The target is the DNA starvation/stationary phase protection protein from Paenibacillus sp. YN15.

Target sequence: MLKTDPRADLKPVLESLNQQVAEWTVLYMKWHHFHWYLTGENFFTLHEKFEQLYNEAALNLDELAERMLALDGAPASTLKECLSLAAVKEATGKESPDQMVESAWKDLEYIAGELSKGIELADEHKDDPTADMLTGLKGKVEKHIWMLKSYLK

Starting antibody Fv, numbered sequentially along each chain: VH: EVKLVESGGDLVKPGGSLKLSCAASGFTFSDYWISWVRQTPDKRLEWVATILQDGSQDYYPDSVKGRFTISRDNAKNTLYLQMSSLKSEDTAMYYCARQDYRSRYSLDYWGQGTTVTVSS VL: DIELTQSPSSLTVTAGEKVTMSCKSSQSLENPSIRVNQLTWYQQKPGQPPKLLIYWDDTRYSGVPDRFTGSGSGRDFTLTISSVQAEDLAVYYCQNNVGILGTFGAGTKLELK

Structure prediction before any mutation:
């Protein structure tokens, strides 16, 4: 392990945060698409839910990006960069309302797993503030997963 | 000890189907992205599929999209590759490989591979 | 797609010699967000699967001997073996890691005299 760069030990943590910035940026736009194109008998409920979700995505990506800046990182800040980094796929434009909800909770399950990896990396590097931030976000994500899955029952 | 063991490779005719398996042990399988990478007879490597840790998303290059499906069963620690509409250019040694999540996309452990031959 | 061109296609050297091989990318592999180059090197010995050697251009994977050094900038990357050992007989592949489905170079085969 090299000791000559004070931030060299944080590159795995920064990579994890940068991935989250990209994922939430993609989700921000994806959930706007669901919010706009949703139809059907549960329109009002789901319209409000997807609005809540994309508003939280905007807050999440900002908090994650600012944590990177505090760690002397340089968060992804163009749509091209975010699309290239994110594993979450954009909306297809062909999702039914139930498929939109399924897509949302599956994307959030993926996000929760990546948050767990980020928490582990932050703990390994003694970055307590990042570990705390990601832990709190994971709890909120898991609550949304439960709600979205419950809708589909 | 991290271990990945592929199986299910066989000789098949063009247009045929085949399902490969990869048994994982020695690590928490459900924490990792897993990929299939193939090596053709001319020794070239091609990444052919990746699946996220919970099976929520899968990714393919254009050369196999629509013909190959990656899947996983985390309760059985097993990765699968369902191949259909096989072509002679799909002839290769197929490896499953684990993503090193520290670097995100690098593949730190590979199995021994299983051979698929597509021949008329 | 990002194309990786490895050269030479093969090398024959004497044990103890310094070996240098090249991987050239059609596009920059720099990730300025975390200040790394997204380039990985693999070693594949005869009859074995590939093994992770170096990631982020210059970071040795755990257990990789110090004689293996990765370096590069932008599009041009080099793997150097400072004093080749008999067990280093292998094909060496580079891979771009800019995305989930990275592309591989064609490999450089190292043979010992």
């Amino acid at each position: 392990m090299l000791k000559t760069d004070p931030r060299a030990d944080l590159k795995p943590v920064l990579e994890s945060l940068n991935q989250q910035v990209a994922e939430w940026t993609v989700l921000y736009m994806k959930w706007h698409h669901f919010h706009w194109y949703l139809t059907g008998e549960n329109f009002f409920t789901l319209h409000e839910k997807f609005e809540q979700l994309y508003n939280e995505a905007a807050l999440n990506l900002d908090e994650l990006a600012e944590r990177m800046l505090a760690l002397d990182g340089a968060p992804a800040s163009t749509l091209k960069e975010c699309l290239s980094l994110a594993a979450v796929k954009e909306a297809t434009g062909k999702e039914s309302p139930d498929q939109m909800v399924e897509s949302a909770w599956k994307d959030l399950e993926y996000i929760a797993g990546e948050l767990s990896k980020g928490i582990e990396l932050a703990d390994e590097h003694k970055d307590d503030p990042t570990a705390d931030m990601l832990t709190g976000l994971k709890g909120k994500v898991e609550k949304h997963i439960w709600m979205l899955k419950s809708y589909l029952k | 000890e991290v271990k990945l063991v592929e199986s299910g490779g066989d000789l098949v005719k063009p247009g045929g189907s085949l399902k490969l398996s990869c048994a994982a042990s020695g690590f928490t399988f459900s924490d990792y992205w897993i990929s299939w990478v193939r090596q053709t007879p001319d020794k070239r490597l091609e990444w052919v599929a990746t699946i996220l840790q919970d099976g929520s998303q899968d990714y393919y290059p254009d050369s196999v999209k629509g013909r190959f499906t990656i899947s996983r069963d985390n309760a059985k620690n097993t990765l699968y590759l369902q191949m259909s509409s096989l072509k002679s250019e799909d002839t290769a040694m197929y490896y499953c490989a684990r993503q090193d999540y520290r670097s995100r996309y690098s593949l730190d452990y590979w199995g021994q591979g299983t051979t698929v031959t597509v021949s008329s | 797609d990002i194309e990786l061109t490895q050269s030479p296609s093969s090398l024959t050297v004497t044990a103890g010699e310094k070996v240098t091989m090249s991987c050239k990318s059609s596009q920059s592999l720099e990730n300025p967000s975390i200040r790394v180059n997204q380039l990985t090197w693999y070693q594949q010995k005869p009859g074995q699967p590939p093994k992770l050697l170096i990631y982020w251009d210059d970071t040795r994977y755990s257990g990789v001997p110090d004689r293996f050094t990765g370096s590069g900038s932008g599009r041009d990357f080099t793997l150097t073996i400072s004093s080749v050992q008999a067990e280093d007989l292998a094909v060496y592949y580079c891979q771009n890691n800019v995305g989930i489905l990275g592309t591989f170079g064609a490999g450089t085969k190292l043979e010992l005299k």

All structures and binding effects described here are computed, not measured.

## Mutant 1

What does heavy-chain L52M+R104Y+Y105I do to the starting design, our first reference?

Prediction: The mutant scores far below it. In the reference, heavy-chain L52 in CDR-H2 rests against target A87 and Y110. In CDR-H3, R104 forms a salt bridge with target E114 and hydrogen bonds to Q19 and Y110, and both R104 and Y105 bond to the backbone of target L85. The mutant cannot be placed reliably, so no single loss can be blamed.

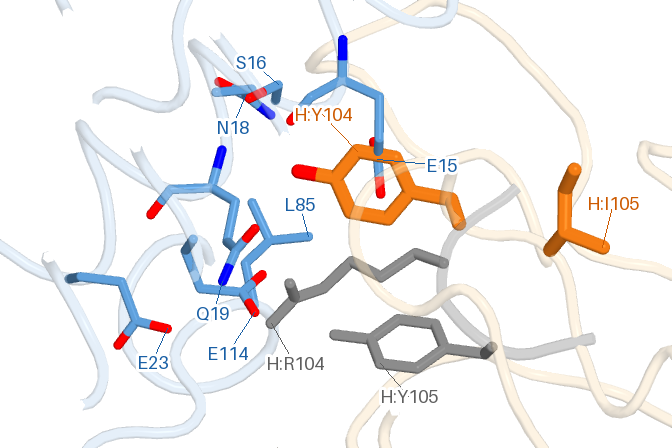
Heavy-chain R104Y+Y105I is laid onto the reference pose near target Q19, L85 and E114, with old side chains gray, new ones orange and target residues blue. Only one of the repeated predictions is pictured each time, with dashes for its possible hydrogen bonds; only those that persist from model to model count as bonds in the text.

## Mutant 2

Is there room in CDR-L1 for light-chain S33Y?

Prediction: This mutant scores above the reference and replaces it. Serine hydrogen-bonds to target N18 and A74. Tyrosine keeps the backbone bond to A74, adds a hydrogen bond to E81 and lies against N18, A74, A76, E81 and L85. That broader coverage probably outweighs losses elsewhere, including the salt bridge from heavy-chain D58 to target K89.

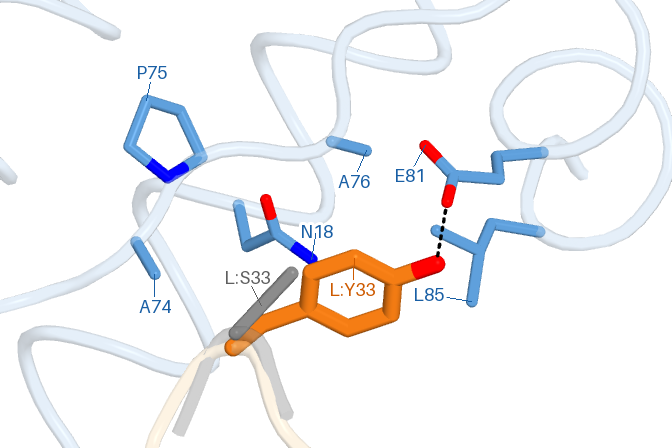
Light-chain S33Y is shown with target N18, A74, E81 and L85.

## Mutant 3

How does heavy-chain S103D fare together with light-chain Y33V+I34P?

Prediction: The combination scores far below the reference. Heavy-chain S103 has no stable contact to lose, but the light chain gives up the broad Y33 ring and the isoleucine touching target L14 and E15. Proline may also distort the loop, though without a dependable model of the complex this is conjecture.

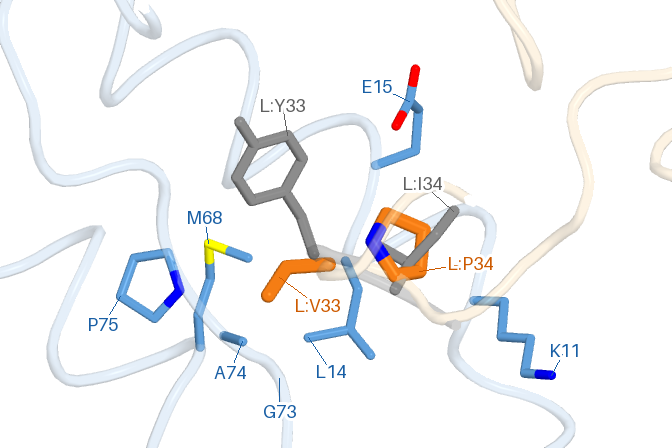
Light-chain Y33V+I34P is overlaid on the reference pose beside target L14, E15 and A74.

## Mutant 4

What happens when heavy-chain D54N removes a charge from CDR-H2?

Prediction: It scores above the reference and is carried forward with light-chain S33Y. Aspartate only grazes target K106 and Y110. Asparagine hydrogen-bonds to E109 and the K106 backbone, and packs against E109 and Y110. A neutral amide can donate hydrogen bonds where a carboxylate would be repelled, which likely explains the gain.

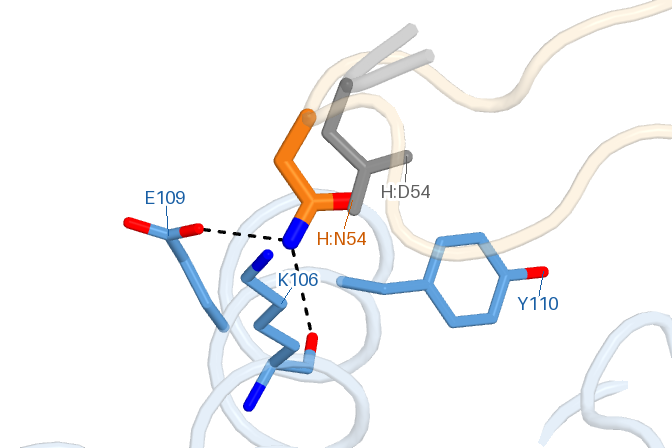
Heavy-chain D54N appears with target K106, E109 and Y110.

## Mutant 5

And if light-chain I100K adds a charge to CDR-L3?

Prediction: The result scores far below the reference. Isoleucine has no persistent contact at this stage, whereas lysine touches target A87 and bonds to the backbone of S84 and A86. These added contacts do not explain the drop. One possibility is the cost of drawing a charge out of water without an acidic partner.

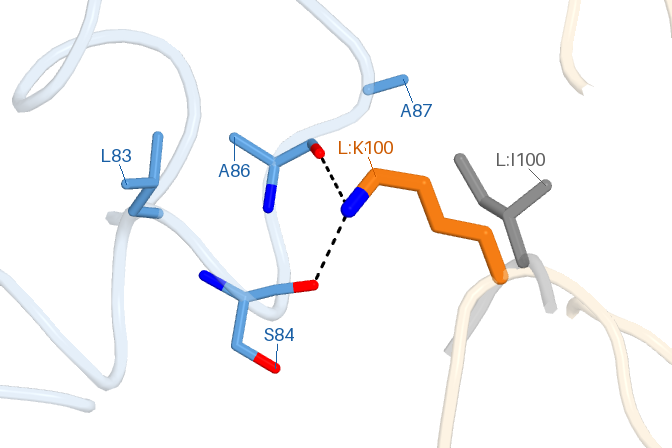
Light-chain I100K is drawn beside target S84, A86 and A87.

## Mutant 6

Where does heavy-chain L52F+R102Q with light-chain R35T land?

Prediction: It scores far below the reference, and its position on the target is uncertain. The substitutions enlarge the side chain facing target A87 and Y110, remove the arginine paired with target E124, and replace another whose backbone bonds to target K11. Crowding or lost charge could be responsible, but their effects cannot be separated.

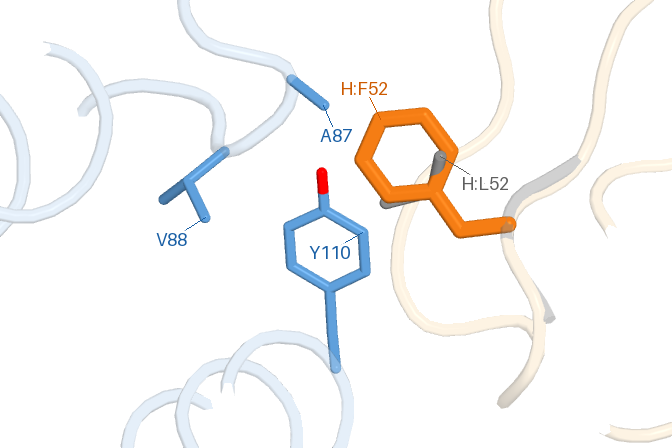
Heavy-chain L52F is superimposed on the reference pose near target A87, V88 and Y110.

## Mutant 7

What follows from heavy-chain L52V+Y101W with light-chain Y33S?

Prediction: Together they score above the reference, and all three are kept. Heavy-chain V52 still touches target Y110 but leaves A87, which heavy-chain Q57 now covers along with V88. Heavy-chain W101 lies against target K117 and E120, giving up tyrosine's hydrogen bond to E120 and its contact with L121. Restoring light-chain S33 sheds the ring's packing but preserves the backbone bond to target A74. Since tyrosine was favored there earlier, the heavy-chain pair may supply the gain, although neither substitution is tested alone.

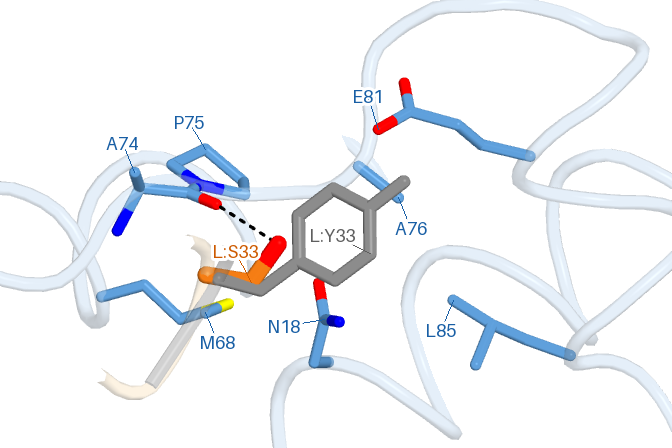
Light-chain Y33S is shown among target N18, A74, E81 and L85.

## Mutant 8

How does heavy-chain D58W+R104L with light-chain I34L compare?

Prediction: It scores about level with the reference, which stays. Heavy-chain W58 trades a salt bridge with target K89 for packing, keeping its backbone bond. Heavy-chain L104 touches target E15 instead of Q19, E23 and L85, while light-chain L34 covers target L14 and E15 as isoleucine does. New contacts, including a salt bridge from heavy-chain R102 to target E120, may offset the losses.

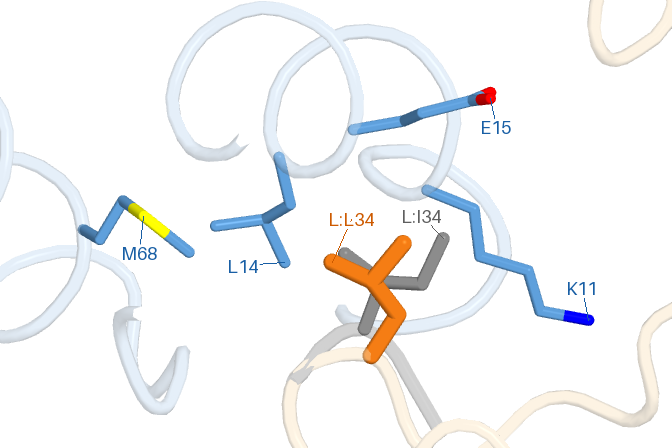
Light-chain I34L appears beside target L14 and E15.

## Mutant 9

What about heavy-chain N54S+Y105G with light-chain I34K?

Prediction: This set scores far below the reference and yields no trustworthy bound structure. Serine may be too short for asparagine's bonds to target K106 and E109, and lysine brings a charge beside target L14. Heavy-chain Y105 only brushes target L85, but glycine could loosen its loop. Any of these might contribute.

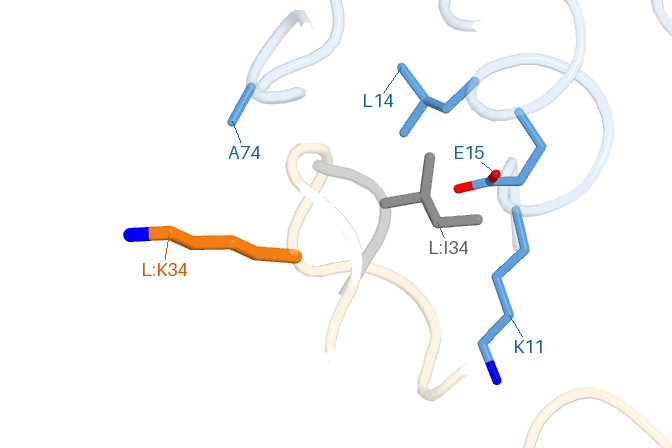
Light-chain I34K is drawn with target K11, L14 and E15.

## Mutant 10

Does the extra carbon of light-chain V98L matter?

Prediction: The two designs score about the same, so valine remains. Neither side chain holds a contact with the target from this CDR-L3 site. Elsewhere, heavy-chain R104 reaches target E15 and light-chain R35 reaches target L2, without evident benefit.

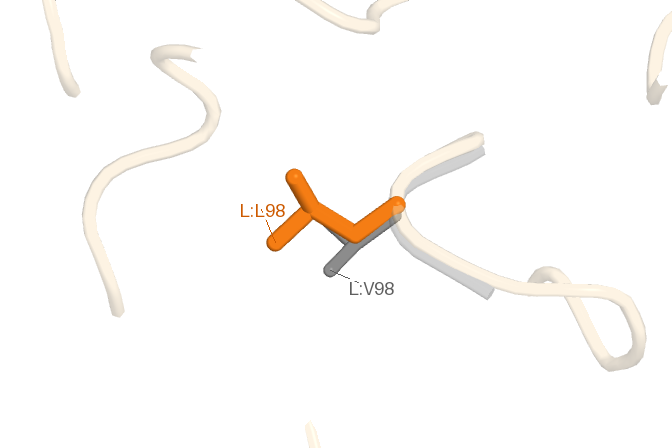
Light-chain V98L is shown with no target residue near enough to draw.

## Mutant 11

What is the effect of heavy-chain N54A?

Prediction: Alanine scores far below asparagine. The hydrogen bonds to target K106 and E109 vanish, as does the packing against Y110, and nearby heavy-chain Q53 and Q57 lose contacts too. This single substitution suggests that the amide helps seat the surrounding CDR-H2 loop.

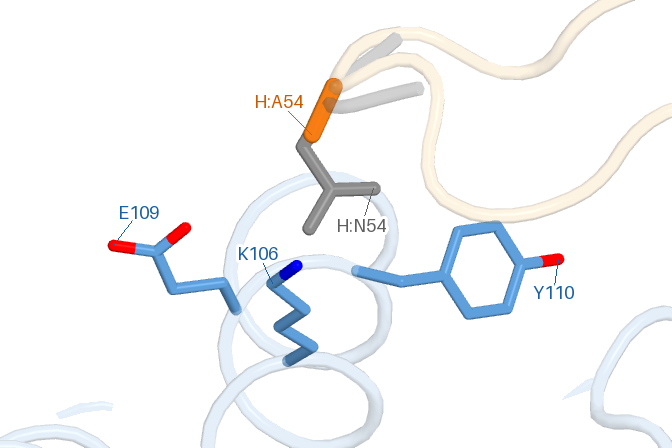
Heavy-chain N54A is seen with target K106, E109 and Y110.

## Mutant 12

How does CDR-H3 respond to heavy-chain S103P?

Prediction: The mutant scores on a par with the reference and is not kept. Serine and proline both just skim target E15. Neighboring contacts shift, with heavy-chain W101 moving from target E120 to L121, but the loop seems to accommodate a stiffer backbone.

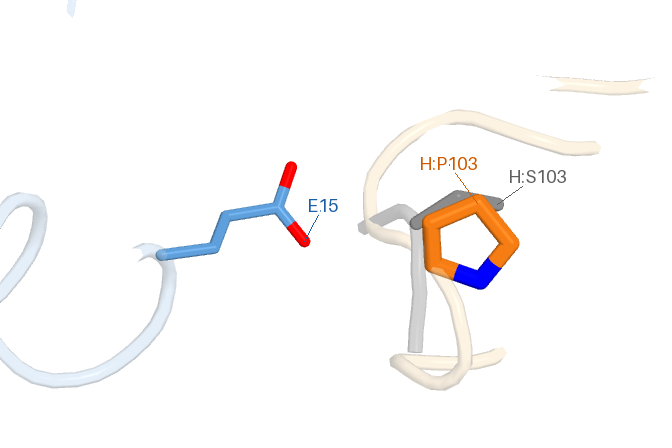
Heavy-chain S103P is pictured near target E15.

## Mutant 13

What changes when heavy-chain R104K swaps one basic side chain for another?

Prediction: Lysine scores roughly even with arginine, which is retained. It stays against target Q19 and hydrogen-bonds to it, but loses the E23 salt bridge and the bond to the L85 backbone. Those contacts appear replaceable, as mutant 8 also suggests.

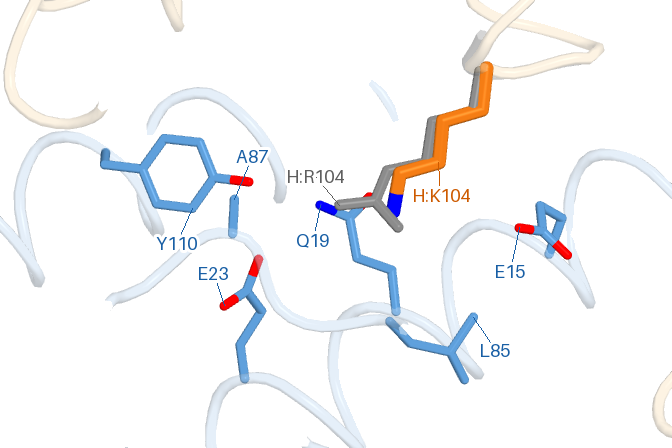
Heavy-chain R104K is shown with target Q19, E23 and L85.

## Mutant 14

Does the smaller ring of heavy-chain Y105H make a difference?

Prediction: Histidine scores much like tyrosine, and the reference stands. Tyrosine makes only a glancing contact with target L85 and histidine has no lasting one, so there is probably little to lose.

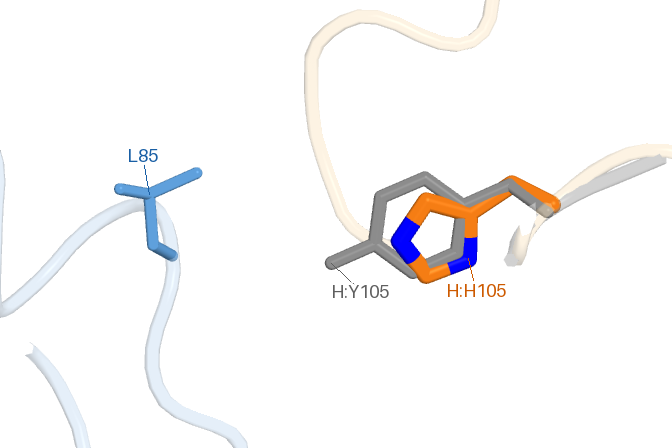
Heavy-chain Y105H appears near target L85.

## What the predictions favor

The best design is mutant 7, which scores far above the start in predicted binding. Its net change is heavy-chain L52V+D54N+Y101W, with light-chain position 33 back at serine.

Final sequence: VH: EVKLVESGGDLVKPGGSLKLSCAASGFTFSDYWISWVRQTPDKRLEWVATIVQNGSQDYYPDSVKGRFTISRDNAKNTLYLQMSSLKSEDTAMYYCARQDWRSRYSLDYWGQGTTVTVSS VL: DIELTQSPSSLTVTAGEKVTMSCKSSQSLENPSIRVNQLTWYQQKPGQPPKLLIYWDDTRYSGVPDRFTGSGSGRDFTLTISSVQAEDLAVYYCQNNVGILGTFGAGTKLELK

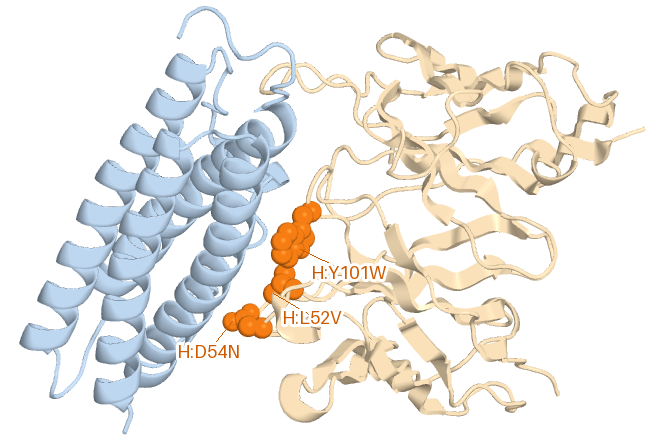
The final complex has the target in pale blue, the binder in pale orange and side chains that differ from the start as orange spheres.

The clearest predicted preference is a neutral amide at heavy-chain 54, bonding to target K106 and E109. Heavy-chain V52 against target Y110 and W101 against target K117 and E120 are supported only as part of a combination. At light-chain 33, serine and tyrosine both hold the backbone of target A74, with tyrosine favored when tested alone. An aliphatic side chain at light-chain 34 appears to suit target L14. Heavy-chain 103 to 105 and light-chain 98 tolerate the single substitutions tried.

The predictions argue against aspartate or alanine at heavy-chain 54 and lysine at light-chain 100. Less certainly, because other substitutions came with them, they disfavor methionine or phenylalanine at heavy-chain 52, proline or lysine at light-chain 34, and loss of the heavy-chain R102 charge that pairs with target E124.